User: The target is ribosome-binding factor A from Nitratiruptoraceae.

Target sequence: MKPSEIKRKRQASLLRELISEAVGQLDDERLHGITVTEVDVKKGGYDADVYIDKSFYSPEEQKEILKALKKAAPLLQSYCLEMSGWFKCPKFHFKFDELLDQQKKIEDLFAKIKEEK

Starting antibody Fv, each chain numbered sequentially: VH: DVQLQESGPSLVKPSQTLSLTCSVTGDSITSGYWSWIRKFPGNRLEYMGYVDYGGDTLYNPSLKSRISITRDTSKNQYYLDLNSVTTEDTATYYCANLTGNYWGQGTLVTVSA VL: DIVLTQSPATLSVTPGNSVSLSCRASQSILKLLHWYQQKSHESPRLLIKAASTLLSGIPSRFSGSGSGTDFTLSINSVETEDFGMYFCQQALEMLRTFGGGTKLEIK

Modelled complex:
Amino acid sequence: MKPSEIKRKRQASLLRELISEAVGQLDDERLHGITVTEVDVKKGGYDADVYIDKSFYSPEEQKEILKALKKAAPLLQSYCLEMSGWFKCPKFHFKFDELLDQQKKIEDLFAKIKEEK
Amino acid sequence: DVQLQESGPSLVKPSQTLSLTCSVTGDSITSGYWSWIRKFPGNRLEYMGYVDYGGDTLYNPSLKSRISITRDTSKNQYYLDLNSVTTEDTATYYCANLTGNYWGQGTLVTVSA
Amino acid sequence: DIVLTQSPATLSVTPGNSVSLSCRASQSILKLLHWYQQKSHESPRLLIKAASTLLSGIPSRFSGSGSGTDFTLSINSVETEDFGMYFCQQALEMLRTFGGGTKLEIK
């Protein structure tokens, strides 16, 4: 693994912790129960994708949570910058984690194959 | 060691553009946030804005029609341009990187006819 | 805009006594408040980060407390070198703002 990849993975691990800490302190109650599953710091360190567990949210709730997180993103960036002690912090882009949906699709396909023969 | 040093004129006439340079040594201006801050007579501090590690800027809304912060990464310098100055722009101007806790010494700019 | 209101504007103290300086935010800024000292003819000096974290090299007589909207800088047993201006600064928004300052002067 390249030194730059190791650095980005260390950053991602700390950001996951700091973002989780910060969202619990925001005034918007919709954000208090969210779970950050993964942070992916992009090459260059300018941007990071932040993945949220979708398990407990309807599609409409997911849209509202993403709107709220987009609005809070600069505030979360400033929190992470100050609490990390870093000279810079990437800009955050929030997304729902689709991994469980992908796993369920595979399981449903196997179950369908079983039923047909 | 990181050092920041302001340079530019100490006297500017009303309606002209105030232009300052910050020379940075000991770190690259492609790292972190590079700010301009001013202190008025009477000891009030005003955050003017920054240019960041990727070249994006953020300006104080009270100044956004008059302010421009630019950089030259090959010279490791960043700049302040403040257009259409008045006597109310008389202040000590600092360049700073707040997250690194680096400050220049400050330069007094007087706006006077 | 986040407004920081510092009080008092001027605080006169005899060396050896203790003082507290107030900074009040117009909205919650969590614990994202910094304290600076500025003496005449000098650049601002960061004393306390994130409400209560004392920077390396700053005397232990300085301390900070608070979260949300109400913050305090305390100086236990003021020394003559402590006289000057004190500013709070919010770090909740990337566009920082400063309080109006408190002048600490000899009584």
């Amino acid at each position: 693994m390249k030194p730059s990849e190791i650095k980005r993975k260390r950053q991602a691990s700390l950001l996951r912790e700091l973002i989780s800490e910060a969202v619990g302190q925001l005034d918007d109650e919709r954000l208090h129960g969210i779970t950050v599953t993964e942070v992916d710091v992009k090459k260059g360190g300018y941007d990071a994708d932040v993945y949220i567990d979708k398990s407990f949210y309807s599609p409409e709730e997911q849209k509202e949570i993403l709107k709220a997180l987009k609005k809070a993103a600069p505030l979360l960036q400033s929190y992470c910058l100050e609490m990390s002690g870093w000279f810079k912090c990437p800009k955050f882009h929030f997304k729902f984690d689709e991994l469980l949906d992908q796993q369920k699709k595979i399981e449903d396909l196997f179950a369908k194959i079983k039923e047909e023969k | 060691d990181v050092q920041l040093q302001e340079s530019g004129p100490s006297l500017v006439k009303p309606s002209q553009t105030l232009s300052l340079t910050c020379s940075v040594t000991g770190d690259s201006i492609t790292s972190g946030y590079w700010s301009w801050i001013r202190k008025f007579p009477g000891n009030r501090l005003e955050y003017m804005g920054y240019v960041d590690y990727g070249g994006d800027t953020l300006y104080n809304p009270s100044l956004k029609s008059r302010i421009s912060i630019t950089r030259d990464t090959s010279k490791n310098q960043y700049y302040l341009d403040l257009n259409s100055v008045t006597t109310e722009d008389t202040a000590t101007y600092y360049c700073a990187n707040l997250t690194g806790n680096y400050w220049g010494q400050g330069t007094l700019v007087t706006v006077s006819a | 805009d986040i407004v920081l209101t510092q009080s008092p504007a001027t605080l006169s103290v005899t060396p050896g006594n203790s003082v507290s300086l107030s900074c009040r935010a117009s909205q919650s800024i969590l614990k994202l408040l910094h304290w600076y000292q500025q003496k005449s003819h000098e650049s601002p000096r960061l004393l306390i980060k994130a409400a209560s974290t004392l920077l390396s090299g700053i005397p232990s007589r300085f301390s900070g407390s608070g979260s949300g909207t109400d913050f305090t800088l305390s100086i236990n047993s003021v020394e003559t070198e402590d006289f000057g201006m004190y500013f709070c600064q919010q770090a909740l928004e990337m566009l920082r703002t400063f309080g109006g300052g408190t002048k600490l002067e000899i009584k």

Reply: The structures and binding effects that follow are model predictions, so experiments might show something different.

User: What does light L30→M + light L55→M do?

Reply: The pair is expected to enhance affinity and becomes the running best. In CDR-L1, M30 lies against target Q25 and Y79 as leucine did, while position 55 in CDR-L2 has no lasting contact either way. Light M94 loses target L81. These contacts do not explain the gain.

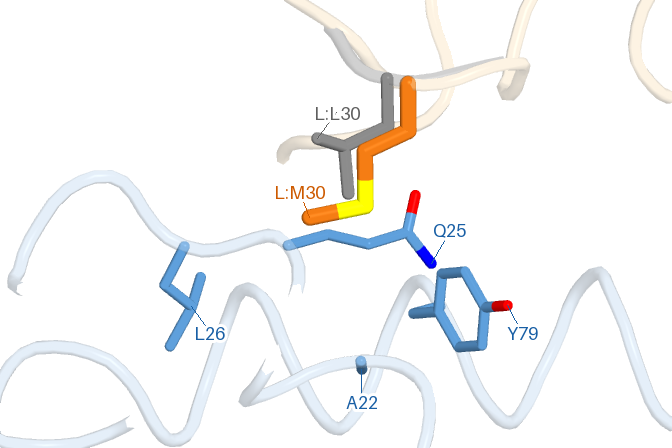
Light L30→M near target Q25 and Y79, with the old side chain gray, the new one orange and target residues blue. Throughout, dashed lines are the polar contacts of just the one model drawn; the description keeps to bonds found in a majority of the models.

User: And heavy D56→T + light L32→Y?

Reply: This is a large predicted loss, with no reliable placement of the antibody. Heavy D56 in CDR-H2 had a salt bridge to target K91, and light L32 nestled against target Y79, E82 and M83. Lost charge, crowding by tyrosine, or both could be responsible.

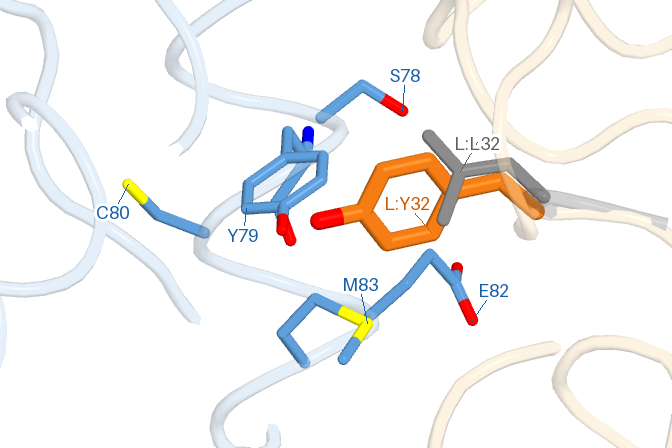
Light L32→Y laid onto the earlier pose, near target Y79, E82 and M83.

User: What about heavy D27→Q + heavy Y53→L?

Reply: Predicted binding is much weaker. Q27 in CDR-H1 settles against target F87. In CDR-H2, L53 keeps tyrosine's contacts with target Y46 and K88 but has no hydroxyl, and the hydrogen bond to the target C89 backbone disappears. That bond may matter more than the added packing.

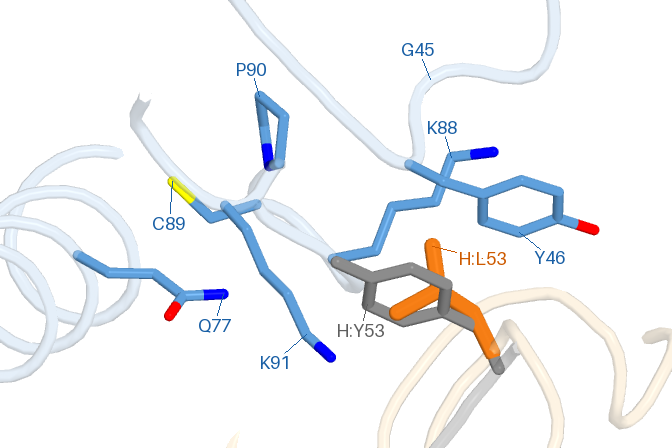
Heavy Y53→L near target Y46, K88 and C89.

User: How does heavy S31→I + light A91→V fare?

Reply: It ranks lower. Heavy position 31 still only grazes target F87. Light V91 in CDR-L3 keeps alanine's backbone hydrogen bond to target S78 and its packing on E82. The branched side chains may fit awkwardly, but the contacts show no clear cause.

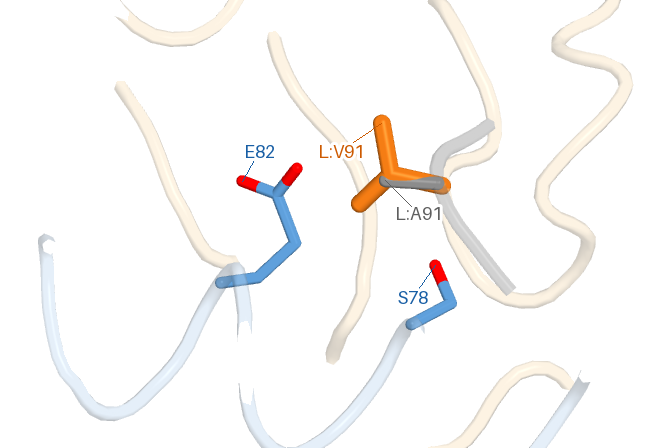
Light A91→V beside target S78 and E82.

User: What happens with heavy Y33→V + light M30→Y?

Reply: The step is predicted to be very damaging, leaving no dependable pose. Heavy Y33 in CDR-H1 rested on target L81 and K88 and hydrogen-bonded to Q77 and the C89 backbone. Valine lacks that reach and polarity, though the bulkier light Y30 could also contribute.

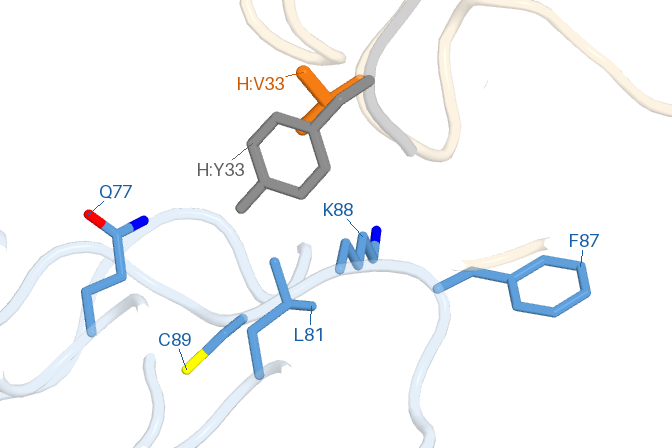
Heavy Y33→V laid onto the earlier pose, near target Q77, L81, K88 and C89.

User: And heavy Y33→H + heavy Y102→K?

Reply: These are expected to reduce affinity sharply. H33 only brushes target L81 and F87, without tyrosine's hydrogen bonds, so a smaller polar ring seems a poor substitute. K102 in CDR-H3 gives up a faint contact with target F87.

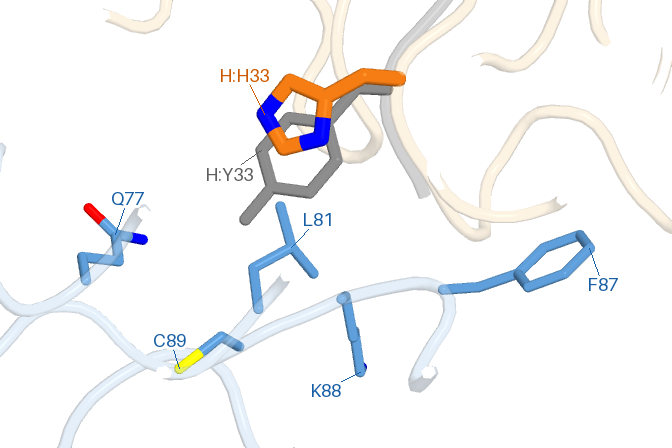
Heavy Y33→H near target Q77, L81, F87 and C89.

User: What about heavy Y102→R + light E93→Q?

Reply: They are predicted to be tolerated, ranking about level, and the running best stays. Heavy R102 loses the marginal touch on target F87, and light Q93 skims target S78 as glutamate did. Both positions appear peripheral here, which points to heavy Y33→H as the likelier problem in the previous step.

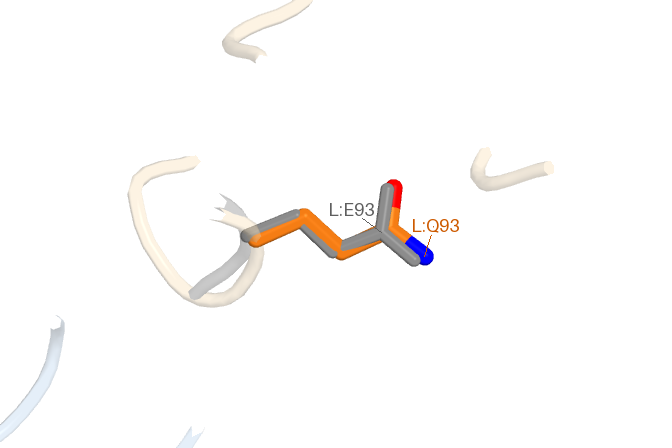
Light E93→Q, with no target residue close enough to draw.

User: What comes of heavy Y33→F + heavy Y53→N?

Reply: The design ranks far lower. F33 keeps only target L81 and N53 only target Y46, so neither holds K88 or bonds to the C89 backbone. Heavy S31, W34 and N97 gain packing on target F87, apparently without compensating. The hydroxyls may be important, but neither mutation is tested alone.

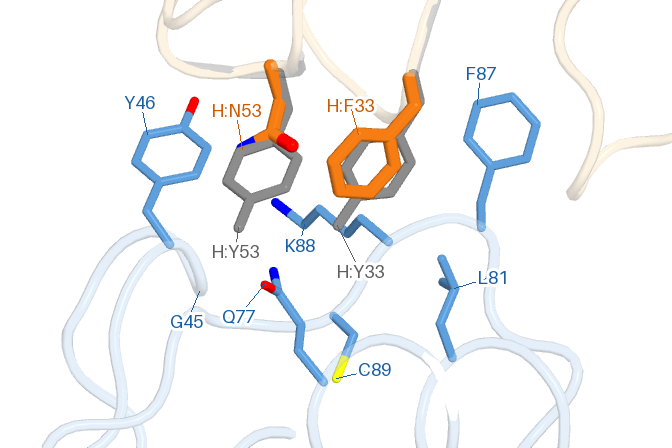
Heavy Y33→F + heavy Y53→N near target Y46, L81, K88 and C89.

User: And heavy Y33→L + heavy D52→Q?

Reply: Predicted binding is far weaker. L33 scarcely reaches target L81 and F87 and loses tyrosine's hydrogen bonds. In CDR-H2, neutral Q52 gives up aspartate's salt bridge to target K91. Either change could be costly.

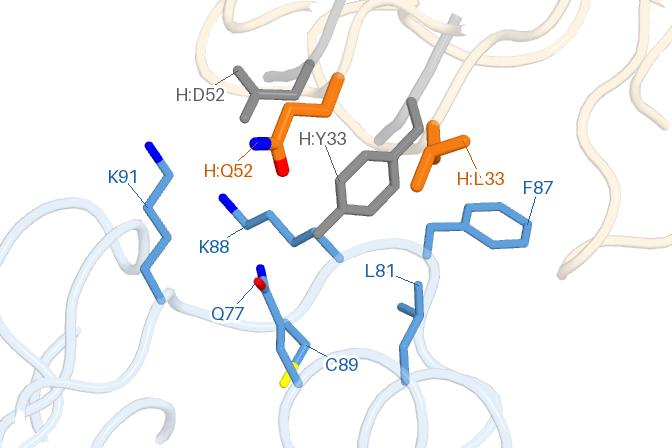
Heavy Y33→L + heavy D52→Q near target L81, F87, C89 and K91.

User: How about heavy Y33→L + light E93→L?

Reply: This is a large predicted loss. Heavy L33 merely grazes target F87, while light 93 stays at the fringe of target S78. With heavy D52 intact and light 93 having accepted glutamine, losing the tyrosine is the likelier cause.

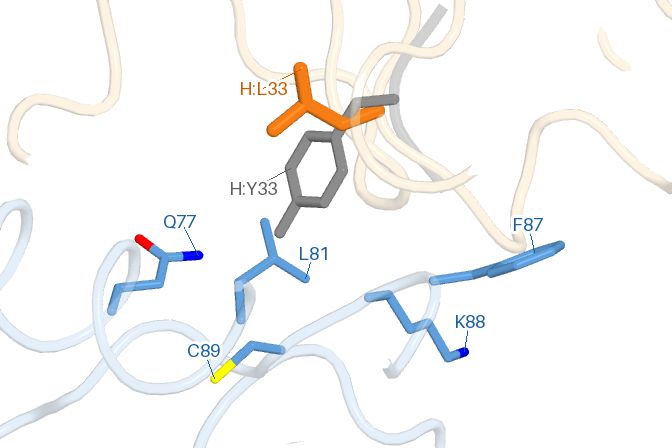
Heavy Y33→L near target Q77, L81, F87 and C89.

User: What does heavy D56→N + heavy T99→I do?

Reply: It is expected to reduce affinity greatly. Uncharged N56 loses the salt bridge to target K91. In CDR-H3, I99 keeps target L81 but trades F87 for G85. Heavy Y33 also loses target K88 and C89, and heavy Y53 loses target Y46, suggesting that the heavy chain's whole grip shifts.

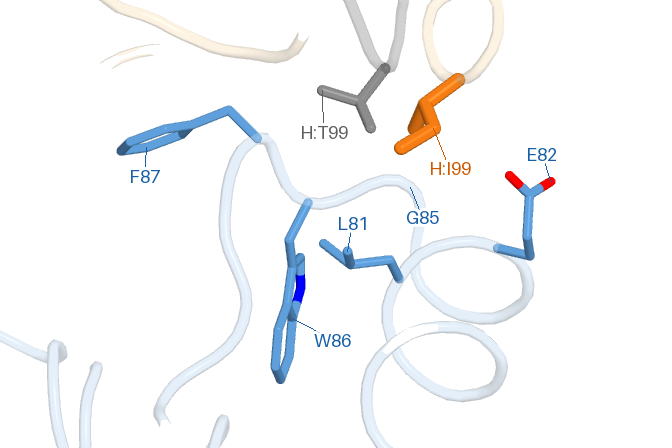
Heavy T99→I near target L81, G85 and F87.

User: And heavy D27→Q + heavy D52→E?

Reply: The pair ranks lower. E52 preserves the salt bridge to target K91, and Q27 again moves from grazing target F87 to resting on it. Glutamate's extra length might strain the geometry, but the contacts leave the loss unexplained.

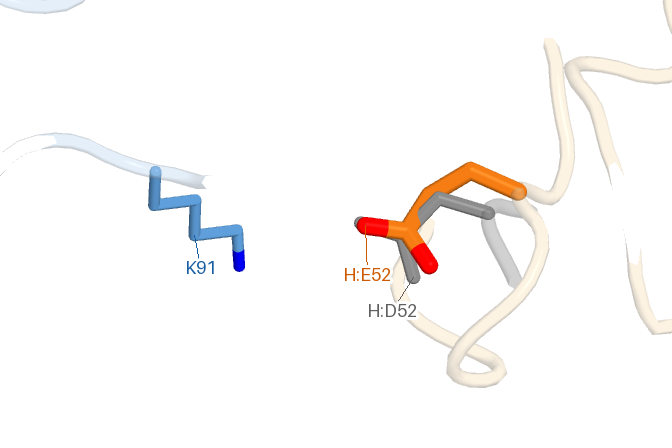
Heavy D52→E beside target K91.

User: What about heavy T30→L + heavy G100→N?

Reply: Predicted binding is weaker. Position 30 stays clear of the target, while N100 in CDR-H3 leans on target F87, which glycine hardly reached. More contact brings no benefit here, perhaps because the loop needs glycine's flexibility.

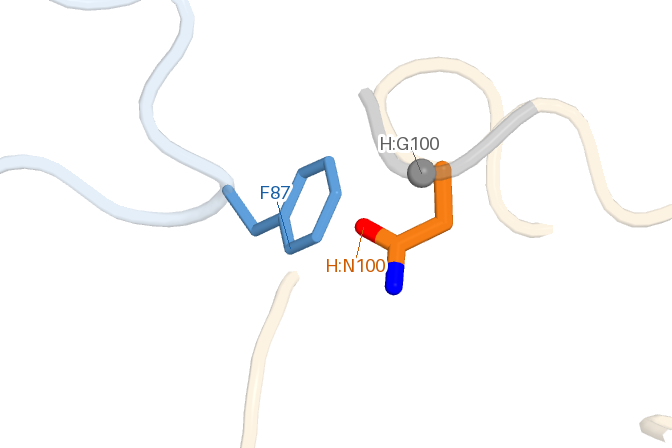
Heavy G100→N beside target F87.

User: How does light A91→N + light M94→Q fare?

Reply: It is predicted to be damaging. N91 hydrogen-bonds to target E82 but loses the backbone bond to S78, and Q94 leaves target Q77 and S78 for P74. Nearby, light R96 loses its hydrogen bond to target S78 and its salt bridge to E82. The new amides seem to disrupt an existing polar network.

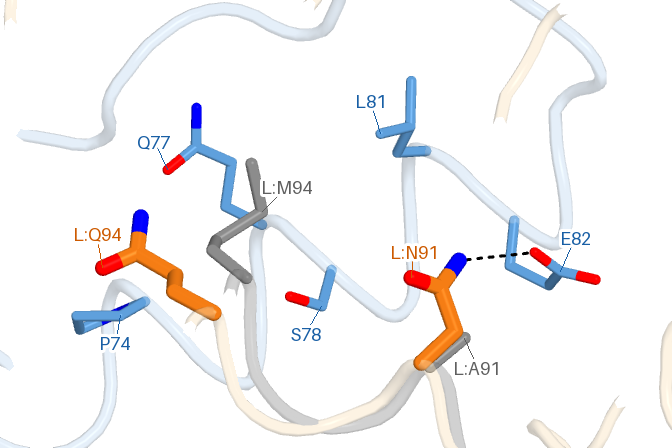
Light A91→N + light M94→Q near target P74, Q77, S78 and E82.

User: And heavy S31→N + light M94→F?

Reply: This is a predicted gain, and both mutations join the running best. Heavy N31 packs against target F87, which serine only brushed. Light F94 keeps target Q77 and S78 and adds P74 and L81. A broad ring plausibly covers this helical surface better than methionine, though either mutation may supply the gain.

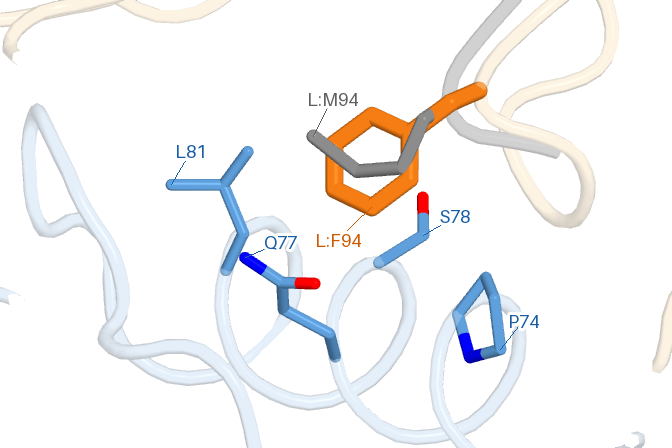
Light M94→F against target P74, Q77, S78 and L81.

User: What happens with light M30→F + light F94→M?

Reply: It ranks lower than the new running best. F30 meets target Q25 and Y79 as methionine did, but neighboring light K31 loses target M83. M94 gives up target P74. That fits a preference for phenylalanine at light 94, without isolating it.

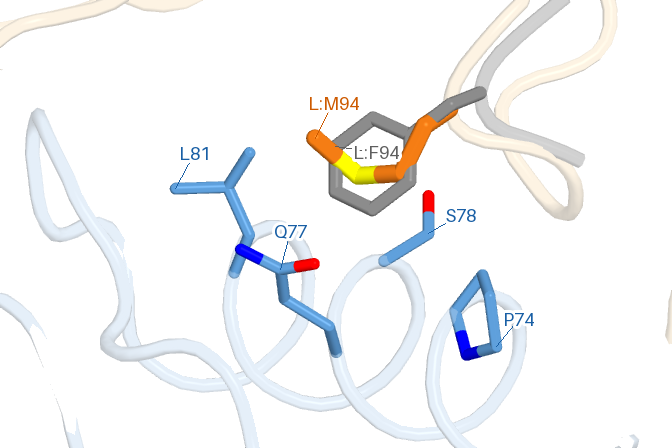
Light F94→M near target P74, Q77, S78 and L81.

User: What about heavy Y53→H + light L32→Y?

Reply: These are predicted to be severely damaging, and no trustworthy pose emerges. Histidine may be too short to reproduce heavy Y53's bond to the target C89 backbone. Both steps containing light L32→Y lack a reliable pose, so crowding near target Y79, E82 and M83 is also plausible.

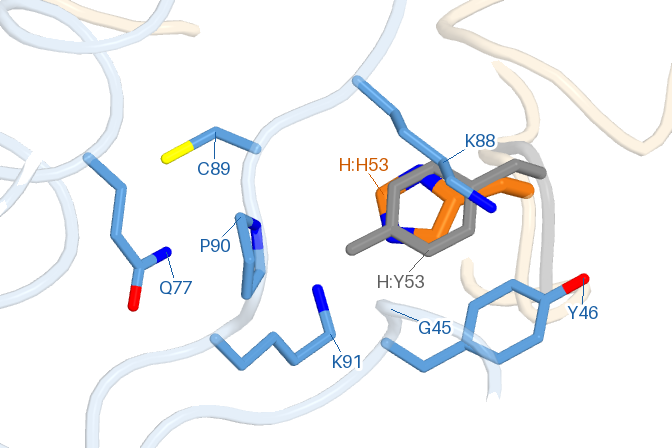
Heavy Y53→H near target Y46, K88 and C89.

User: And heavy G32→E + light R96→K?

Reply: Predicted binding is much weaker. Light K96 keeps the salt bridge to target E82 but loses the hydrogen bond to S78, whereas arginine's broader head reaches both. In CDR-H1, E32 presses on target F87, which glycine only grazed, and heavy N31 loses that contact, possibly through crowding.

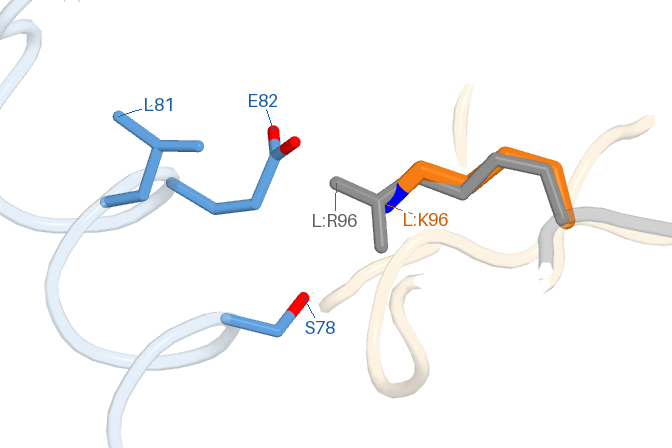
Light R96→K near target S78, L81 and E82.

User: Which design is best overall?

Reply: The one carrying light L30→M + light L55→M + heavy S31→N + light M94→F. It ranks far higher than the start, with a confidently predicted interface.

Final sequence: VH: DVQLQESGPSLVKPSQTLSLTCSVTGDSITNGYWSWIRKFPGNRLEYMGYVDYGGDTLYNPSLKSRISITRDTSKNQYYLDLNSVTTEDTATYYCANLTGNYWGQGTLVTVSA VL: DIVLTQSPATLSVTPGNSVSLSCRASQSIMKLLHWYQQKSHESPRLLIKAASTLMSGIPSRFSGSGSGTDFTLSINSVETEDFGMYFCQQALEFLRTFGGGTKLEIK

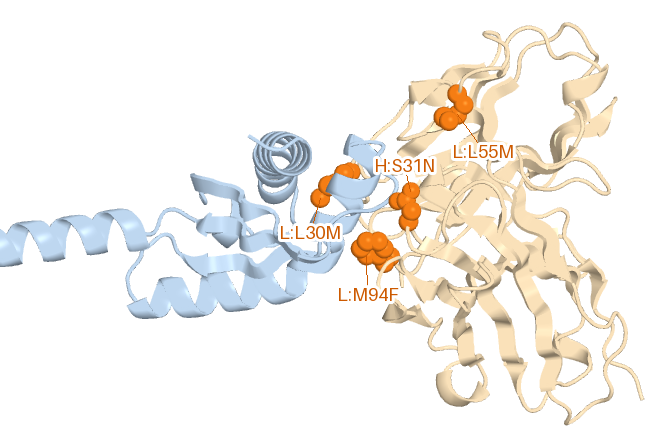
The final complex, with the target pale blue, the antibody pale orange and the side chains that differ from the start as orange spheres.

User: What does this target want from a binder?

Reply: On the heavy chain, the predictions favor tyrosines at 33 and 53, which pack around target L81, K88 and Y46 and hydrogen-bond to the C89 backbone. They also favor keeping aspartates at 52 and 56 near target K91, with T99 on target L81 and N31 on target F87.

On the light chain, they favor H34 and R96 engaging target E82, with arginine also reaching S78, and a small alanine at 91. Nonpolar side chains suit the surrounding helical surface: M30 by target Q25 and Y79, L32 by Y79 and M83, L92 by L75, and F94 between P74 and L81.

The predictions disfavor replacing either of those heavy tyrosines, removing the charges facing target K91, enlarging light L32 or A91, and filling in heavy G32 or G100. Added packing on target F87 is no guarantee of a predicted gain. Because every step pairs mutations, these single-position preferences remain inferences.